# Mutating a minibinder against ArsC

The target is the bacterial protein ArsC.

Target sequence: MINVLVLCTGNSARSVLGEALINHLGGGKWRAFSAGSNPTGKVNPLSLEVLAEKGLPTQGYRSKSWDEFARADAPKMDLVVTVCDNAAGEVCPVWPGHPAKVHMGFPDPAAAEGSHEARLAEFRKVYSMIEAKVKRLIELGPERAGEA

Starting binder sequence: SRFERESREWISMIRELEENIRKLMKQLEEMIKSGKASEKELKRQVKRIESRRFMLGAYIKELKANIERYLNQ

Modelled complex:
């Protein structure tokens, strides 16, 4: 089992989509988690809406602190993926297992303005971008994750 | 040996966490000197330092437990 922690600042959009996509595409060999450096406390409803449109589970996601994964008794991670630039510039906790660290930056879909449909369209676009990177990541494996 | 390998891993994580705390403290000093940080930002930085110190204590406890198991063989 390859354990992946997907990080973003708020843990409400990109990191949730990344967690869902890795779990979906990982074929039972990859297990993803997500967390934030400054969690909002609420998963963005548009994240859940896009997941529902794609037929993926929408239950069980939480906007939560990365400290949950830095405890001495936390699950050991093989890989940590940062998906937004703000998180990459912060002093990260030490992670049990000394995981490899990879950065895969994506636009913030929550920054989109306009109608519900316009904002949802941006989430769909970012979902597709993350999906492409996740497919590449799984194809390469954790040891070559930086090439994705 | 297993004891040496596991102890080295805990020591490595402890040393990295000490450096983490040093960096966060330096950032806090800079935030205070600049006068630009809000009360909320300052409190959040202090909370980060507190969290790291708590983790450091837990990691040291694990190292201590590992040593005690070795000595009781």

All structures and binding changes here are computed predictions, unconfirmed by measurement.

## Helix 2 and its neighbours

The first mutant is Y59L. Binder Tyr59, on helix 2, hydrogen-bonds to the backbone of target Ala70 and Val94 and rests against Ala72 and Val94. The predicted verdict is reduced binding relative to the starting design, which remains the reference. No reliable complex emerges, perhaps because leucine lacks tyrosine's hydroxyl and reach.

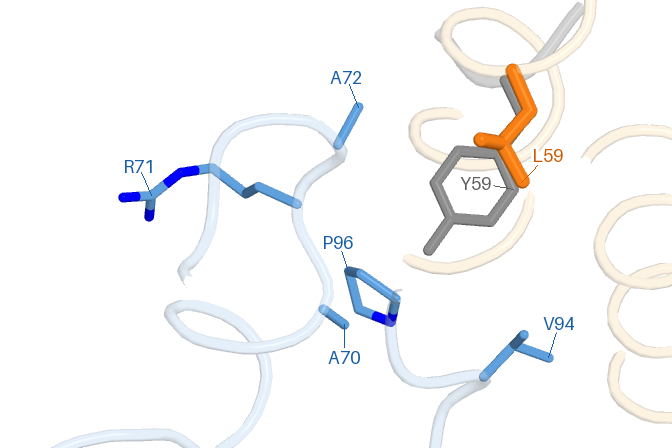
Y59L beside target Ala70, Ala72 and Val94, with the old side chain gray, the new one orange and target residues blue. Only one of the repeated predictions is pictured each time, with dashes for its possible hydrogen bonds; the discussion ignores those that don't recur across predictions.

F54K replaces a helix 2 phenylalanine with no lasting target contact. The modelled interaction gains strength, and this mutant becomes the reference. Lys54 makes no lasting contact either, so the interface does not explain the gain.

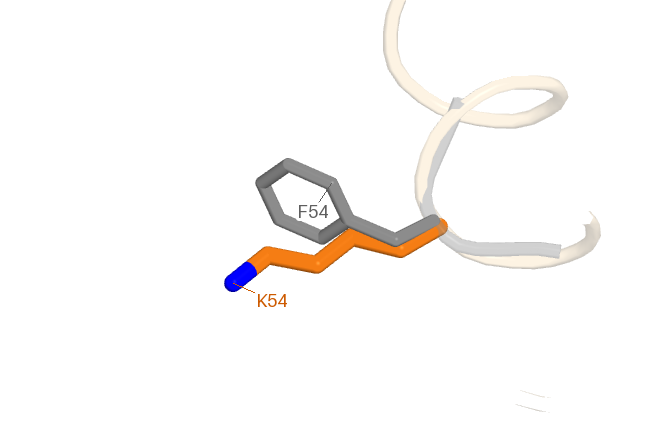
F54K, with no target residue near enough to draw.

W10M/R44L/Y59L combines the Tyr59 mutation with changes to helix 1's Trp10, which lies against target Ala72, and helix 2's Arg44, against target Asn38. With these applied, binding is expected to drop sharply. The model finds no dependable placement, as with Y59L alone, and the other mutations' share is unknown.

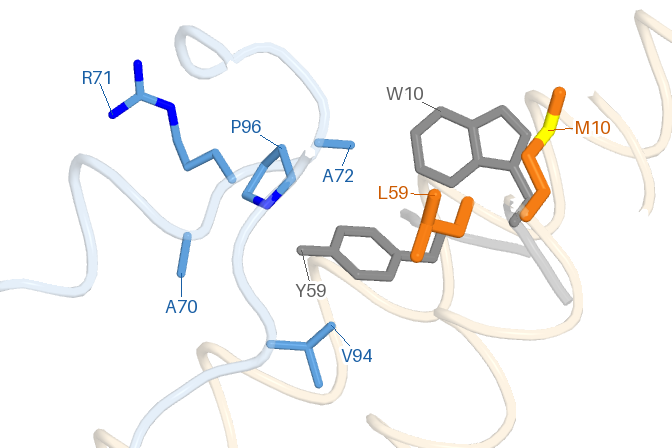
Y59L and W10M near target Ala70, Ala72 and Val94.

In S12A/S51Y/R52Y, helix 1's Ser12 grazes target His98. On helix 2, Ser51 hydrogen-bonds to target Asp67, while Arg52 bonds to the backbone of target Val91 and Cys92 and leans on Pro93. The computed verdict is greatly reduced binding. The binding mode is unresolved, possibly because adjacent tyrosines crowd this patch.

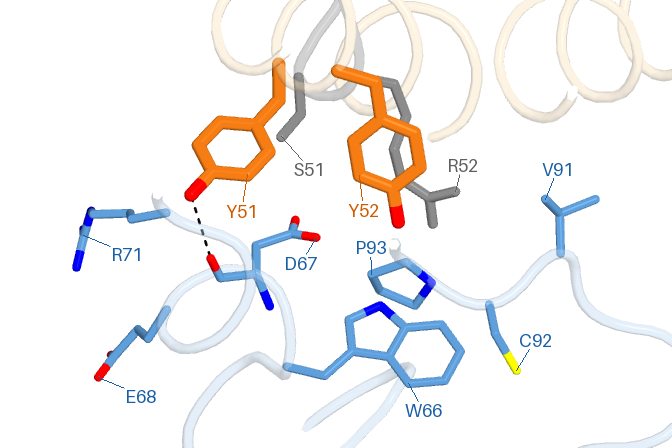
R52Y and S51Y near target Asp67, Val91, Cys92 and Pro93.

S12N/L17V/Y59L alters Ser12 and Tyr59 again, plus helix 1's Leu17, which sits against target Val94. The predicted interaction loses much strength against the reference. No convincing complex forms, which Y59L could account for, though the larger loss suggests the others contribute.

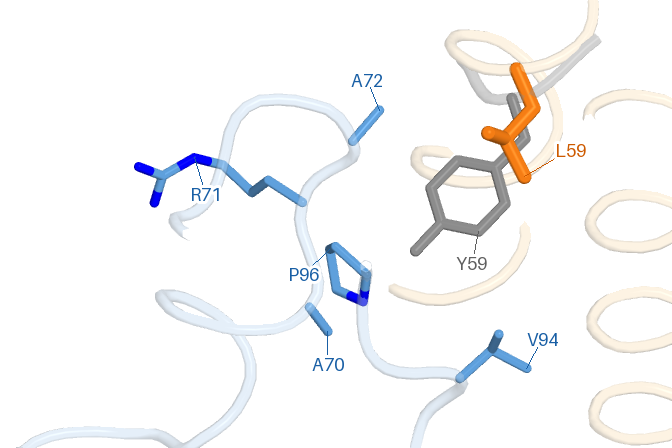
Y59L near target Ala70, Ala72 and Val94.

## Helix 1 and the Val91–His98 loop

S12K/E16Q/N20G changes Ser12, at the edge of target His98, along with Glu16 and Asn20, which contact target Val94 and Val91 respectively. With these applied, computed binding goes up, making this the reference. Lys12 now lies against His98, Gln16 keeps Val94 and hydrogen-bonds to His98, and Gly20 only skims Val91. Binder Glu9 also gains a bond to His98, and Met13 reaches target Pro96. Closer engagement of the histidine is a plausible cause, but no single mutation can be credited.

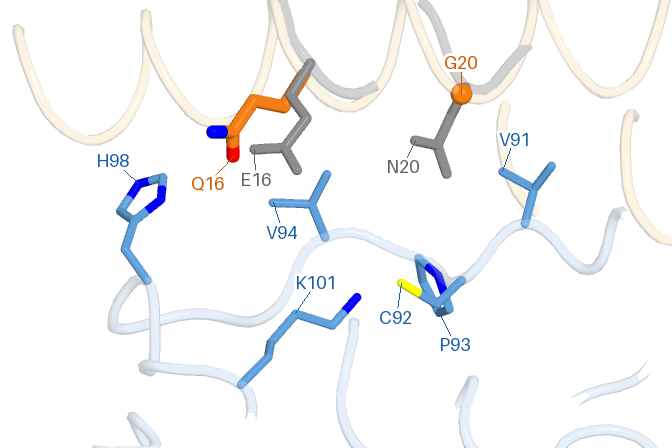
E16Q and N20G beside target Val91, Val94 and His98.

E9K/K23F/R44T/Y59Q replaces Glu9, bonded to target His98, and Lys23, against target Val91. It also replaces Arg44, which bonds to target Ser37's backbone and touches Asn38, and Tyr59, still bonded to target Ala70 and Val94. The predicted verdict is far weaker binding. The binder has no reliable position, perhaps because several hydrogen bonds are disturbed together.

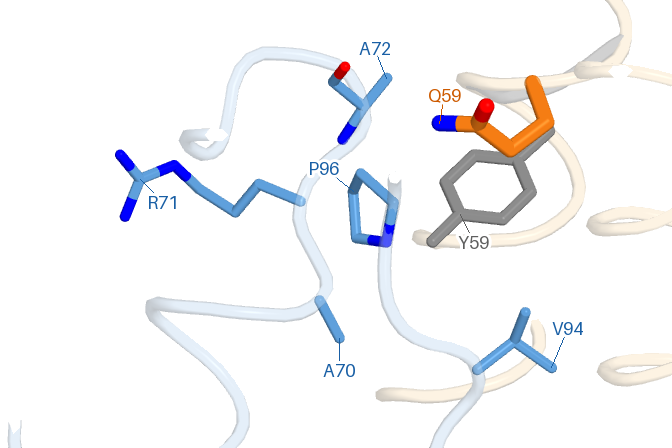
Y59Q, overlaid on the reference pose, near target Ala70, Ala72 and Val94.

## The surface around Ala72

A58L enlarges a helix 2 alanine that just brushes target Ala72. The modelled interaction is much weaker than the reference's. No trustworthy complex results, suggesting that a branched, nonpolar side chain suits this spot poorly.

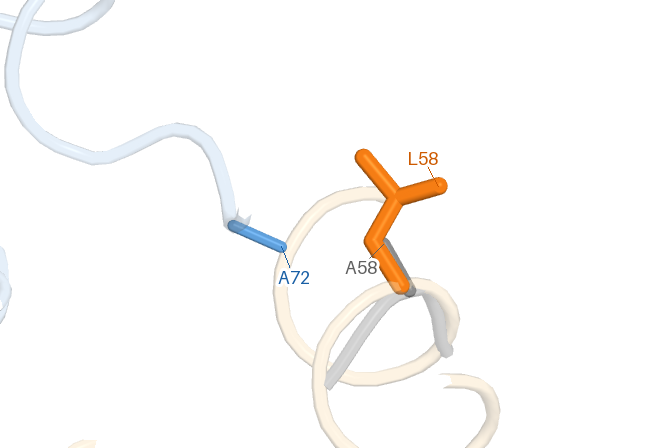
A58L, overlaid on the reference pose, beside target Ala72.

W10V/R52Y/Y59F changes Trp10 and Tyr59, both against target Ala72, and Arg52, bonded to the backbone of target Val91 and Cys92. With these applied, binding is predicted to fall steeply. The pose is uncertain. Phenylalanine cannot make Tyr59's hydrogen bonds, but that is only one candidate cause.

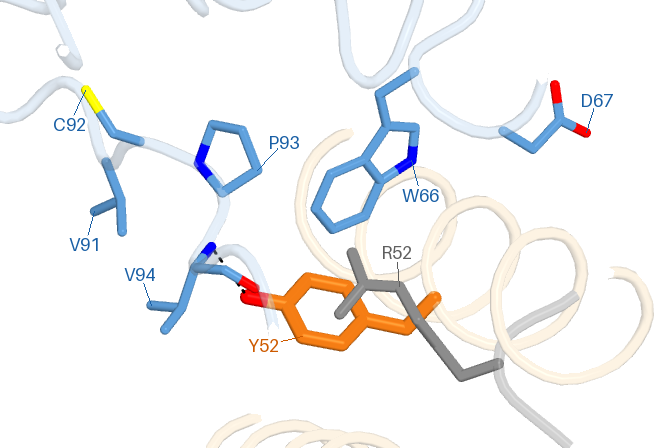
R52Y near target Val91, Cys92 and Pro93.

E9L/Q27M/R52L/A58I replaces the hydrogen-bonding Glu9 and Arg52, plus Gln27 and Ala58, which lightly touch target Val91 and Ala72 respectively. The computed verdict is severely reduced binding. No clear binding mode appears, and nonpolar replacements could not restore the side-chain bonds to the target's loop.

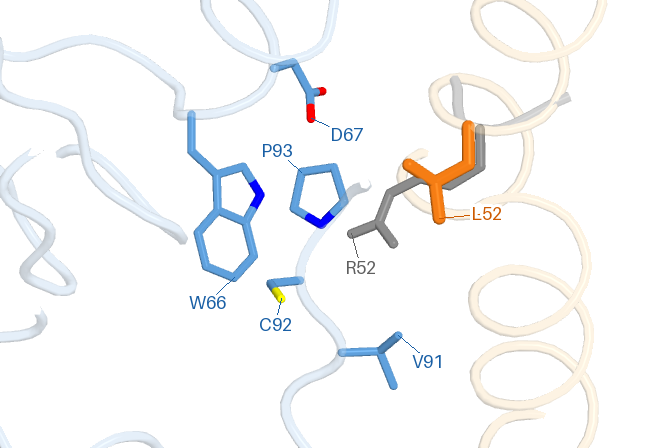
R52L, overlaid on the reference pose, near target Val91, Cys92 and Pro93.

In L17A/M55F/A58E/E62K, Leu17 starts against target Val94, and helix 2's Met55 against target Asp67, Ala70 and Pro93. Binder Ala58 and Glu62 only graze target Ala72. The predicted interaction gains considerable strength, and this mutant becomes the reference.

Phe55 keeps Asp67 and Ala70 and trades Pro93 for target Arg71. Glu58 hydrogen-bonds to Ala72's backbone, and Lys62 settles against that residue. Ala17 largely withdraws from Val94, while binder Met13 adds target Trp95. Better coverage of the target's Asp67–Ala72 stretch probably helps, although the mutations' effects are not separated.

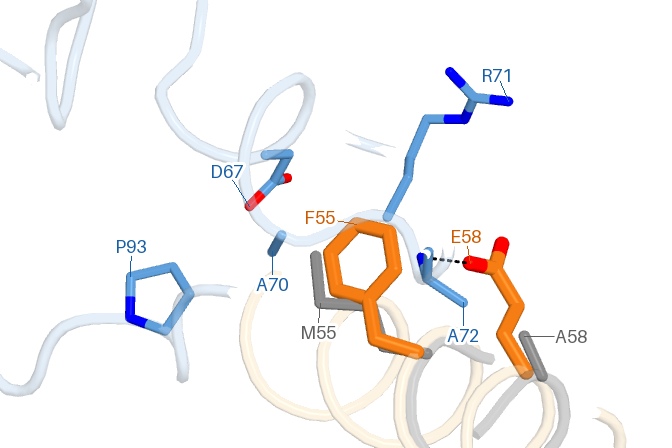
M55F and A58E beside target Asp67, Ala70, Arg71 and Ala72.

## Both helices along the Val91–His98 loop

M13L/R48F/K62F alters Met13, nestled among target Val94, Trp95, Pro96 and His98; Arg48, bonded to target Val91's backbone; and Lys62, against target Ala72. With these applied, modelled binding goes far down. No credible pose remains. Leucine may fit the loop less well than flexible methionine, and phenylalanine cannot replace Arg48's bond.

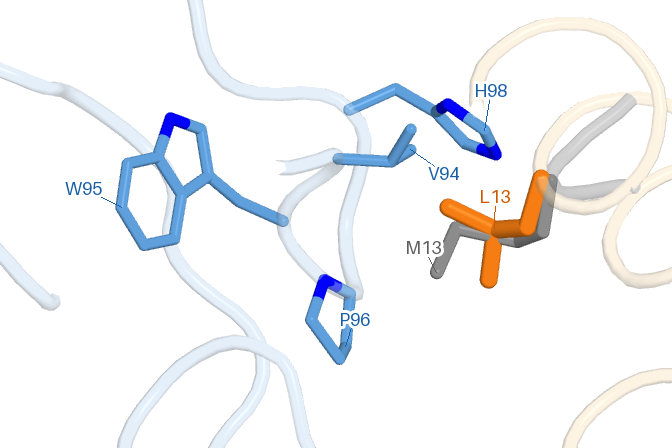
M13L, overlaid on the reference pose, near target Val94, Trp95, Pro96 and His98.

G20A/R48D/R52E changes Gly20, barely reaching target Val91, and both arginines that bond to Val91's backbone. The predicted verdict is a large loss of binding. The complex is unresolved, plausibly because acidic side chains cannot donate hydrogen bonds to backbone carbonyls and may be repelled by target Glu90.

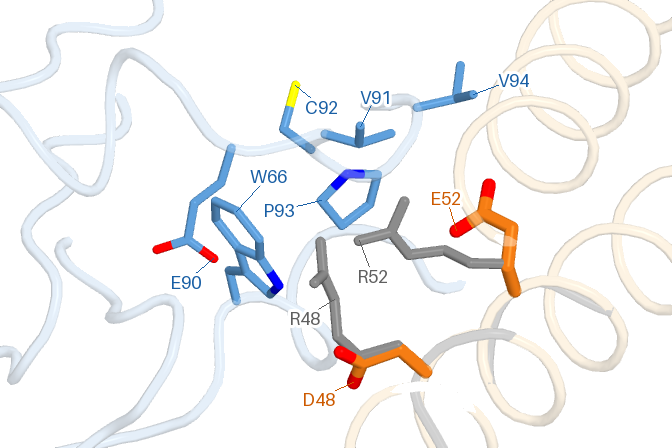
R52E and R48D, overlaid on the reference pose, near target Glu90, Val91 and Cys92.

## The Asp67–Arg71 patch and adjoining contacts

E9D/L24V/F55D shortens Glu9, bonded to target His98, and Leu24, against target Val91. It also replaces Phe55, which covers target Asp67, Ala70 and Arg71. The computed interaction loses strength against the reference. Asp9 bonds to His98 through backbone, Val24 keeps Val91, and binder Arg48 gains a bond to target Ser37. However, Asp55 scarcely touches its patch, and binder Glu58 loses its Ala72 bond. A small acid near Asp67 is probably a poor substitute for the ring.

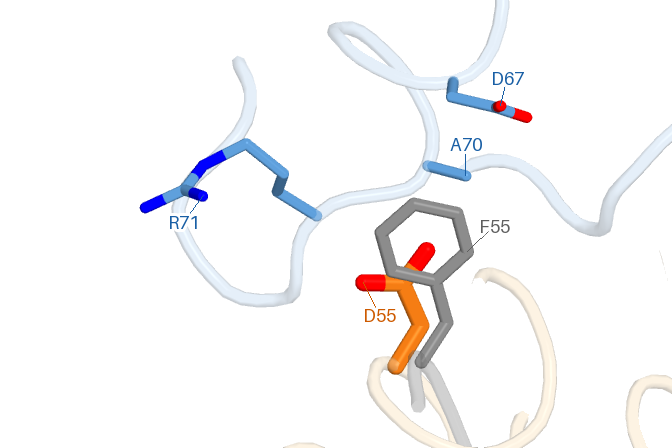
F55D beside target Asp67, Ala70 and Arg71.

K12Y/R44K/F55I/E58D changes Lys12, against target His98, and Arg44, which contacts target Ser37 and Asn38 and forms a salt bridge with Glu90. It also changes Phe55 and Glu58, on the target's Asp67–Ala72 stretch. With these applied, binding is expected to go down.

Tyr12 retains His98, but Lys44 holds only Asn38, by a hydrogen bond. Ile55 misses Arg71, and Asp58 loses the Ala72 bond. Binder Met13 parts from Trp95 and His98, and Gln16 loses its His98 bond. These losses apparently outweigh added contact between binder Glu9 and His98 and a new salt bridge from binder Arg52 to Asp67.

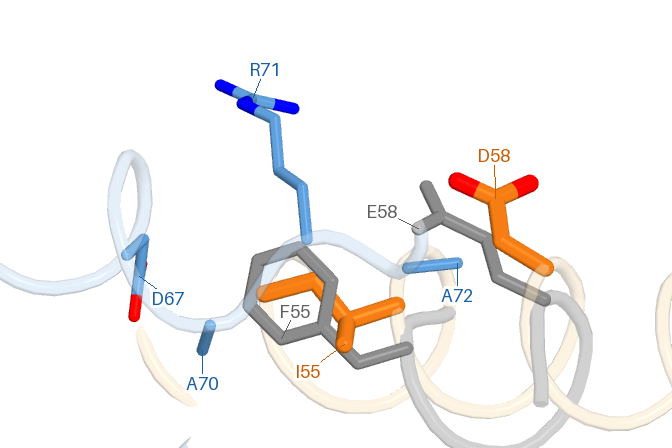
F55I and E58D beside target Asp67, Ala70, Arg71 and Ala72.

K23Y/F55N/Y59E replaces Lys23, against target Val91, and the Phe55 and Tyr59 rings, which together span target Asp67 to Ala72. The modelled verdict is much reduced binding. No dependable complex is found, perhaps because smaller polar residues leave that surface uncovered.

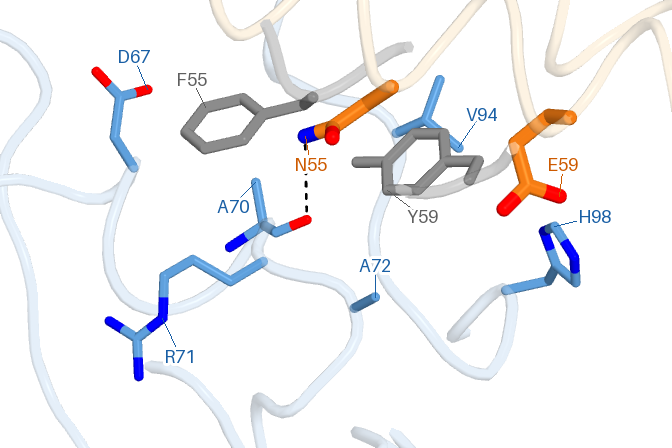
F55N and Y59E near target Asp67, Ala70, Arg71 and Ala72.

R52Y alone replaces the arginine that bonds to the backbone of target Val91 and Cys92 and lies against Cys92 and Pro93. The predicted interaction is weaker than the reference's. Tyr52 keeps those contacts and even adds packing against Val91, so contacts do not explain the loss. The missing positive charge may matter.

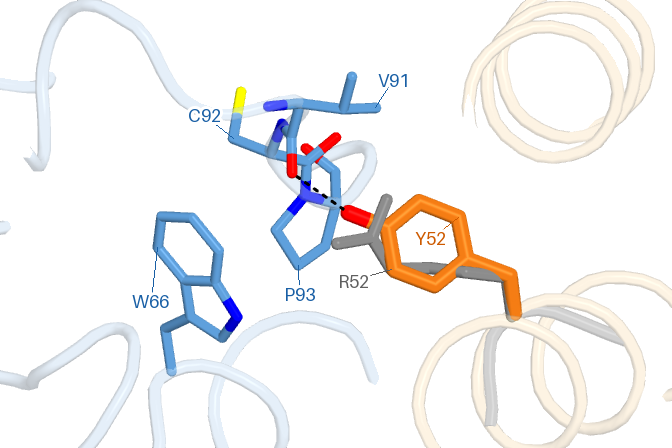
R52Y beside target Val91, Cys92 and Pro93.

F55Y adds a hydroxyl to the ring covering target Asp67, Ala70 and Arg71. With it applied, computed binding goes down. Tyr55 retains these neighbours and hydrogen-bonds to Asp67's backbone, but that bond may not repay the cost of stripping water from the hydroxyl.

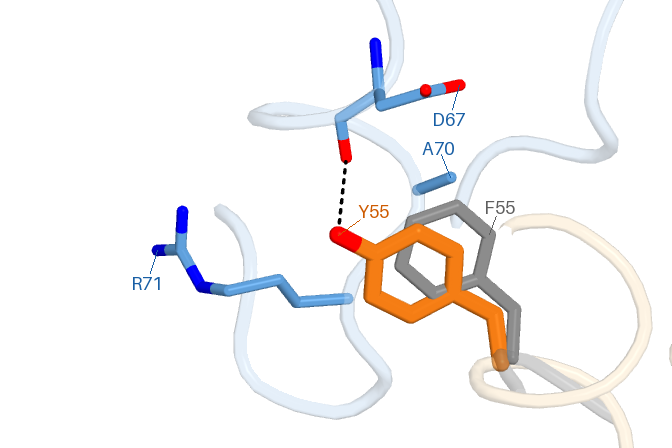
F55Y beside target Asp67, Ala70 and Arg71.

## The whole interface

The best design carries S12K/E16Q/L17A/N20G/F54K/M55F/A58E/E62K. It has a confidently modelled interface and is predicted to bind far better than the starting design.

Final binder sequence: SRFERESREWIKMIRQAEEGIRKLMKQLEEMIKSGKASEKELKRQVKRIESRRKFLGEYIKKLKANIERYLNQ

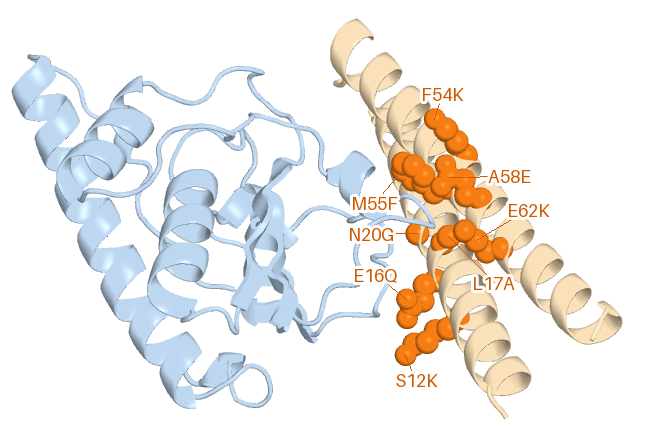
The final complex, with the target pale blue, the binder pale orange and mutated side chains as orange spheres.

The predictions favor a binder that grips two mostly loop-based stretches of ArsC. Along target Asp67–Ala72, they favor phenylalanine at binder position 55, tyrosine at 59 and glutamate at 58, the latter two bonding to exposed backbone. Binder Ser51 bonds to Asp67, while Trp10 and Lys62 flank Ala72.

Along target Glu90–His98, they favor arginines at binder positions 44, 48 and 52, supplying positive charge and backbone hydrogen bonds. Flexible Met13 fills the Val94–His98 surface, polar Glu9, Lys12 and Gln16 surround His98, and Lys23 and Leu24 cover Val91. Small residues are tolerated at binder positions 17 and 20, and lysine beats phenylalanine at 54, away from the contacts.

Single mutants argue against leucine at 58 or 59 and tyrosine at 52 or 55. Acids at 48, 52 or 55 also look unfavorable, though that evidence, like the support for most preferred residues, comes from combined mutations. An extra contact alone does not guarantee better predicted binding.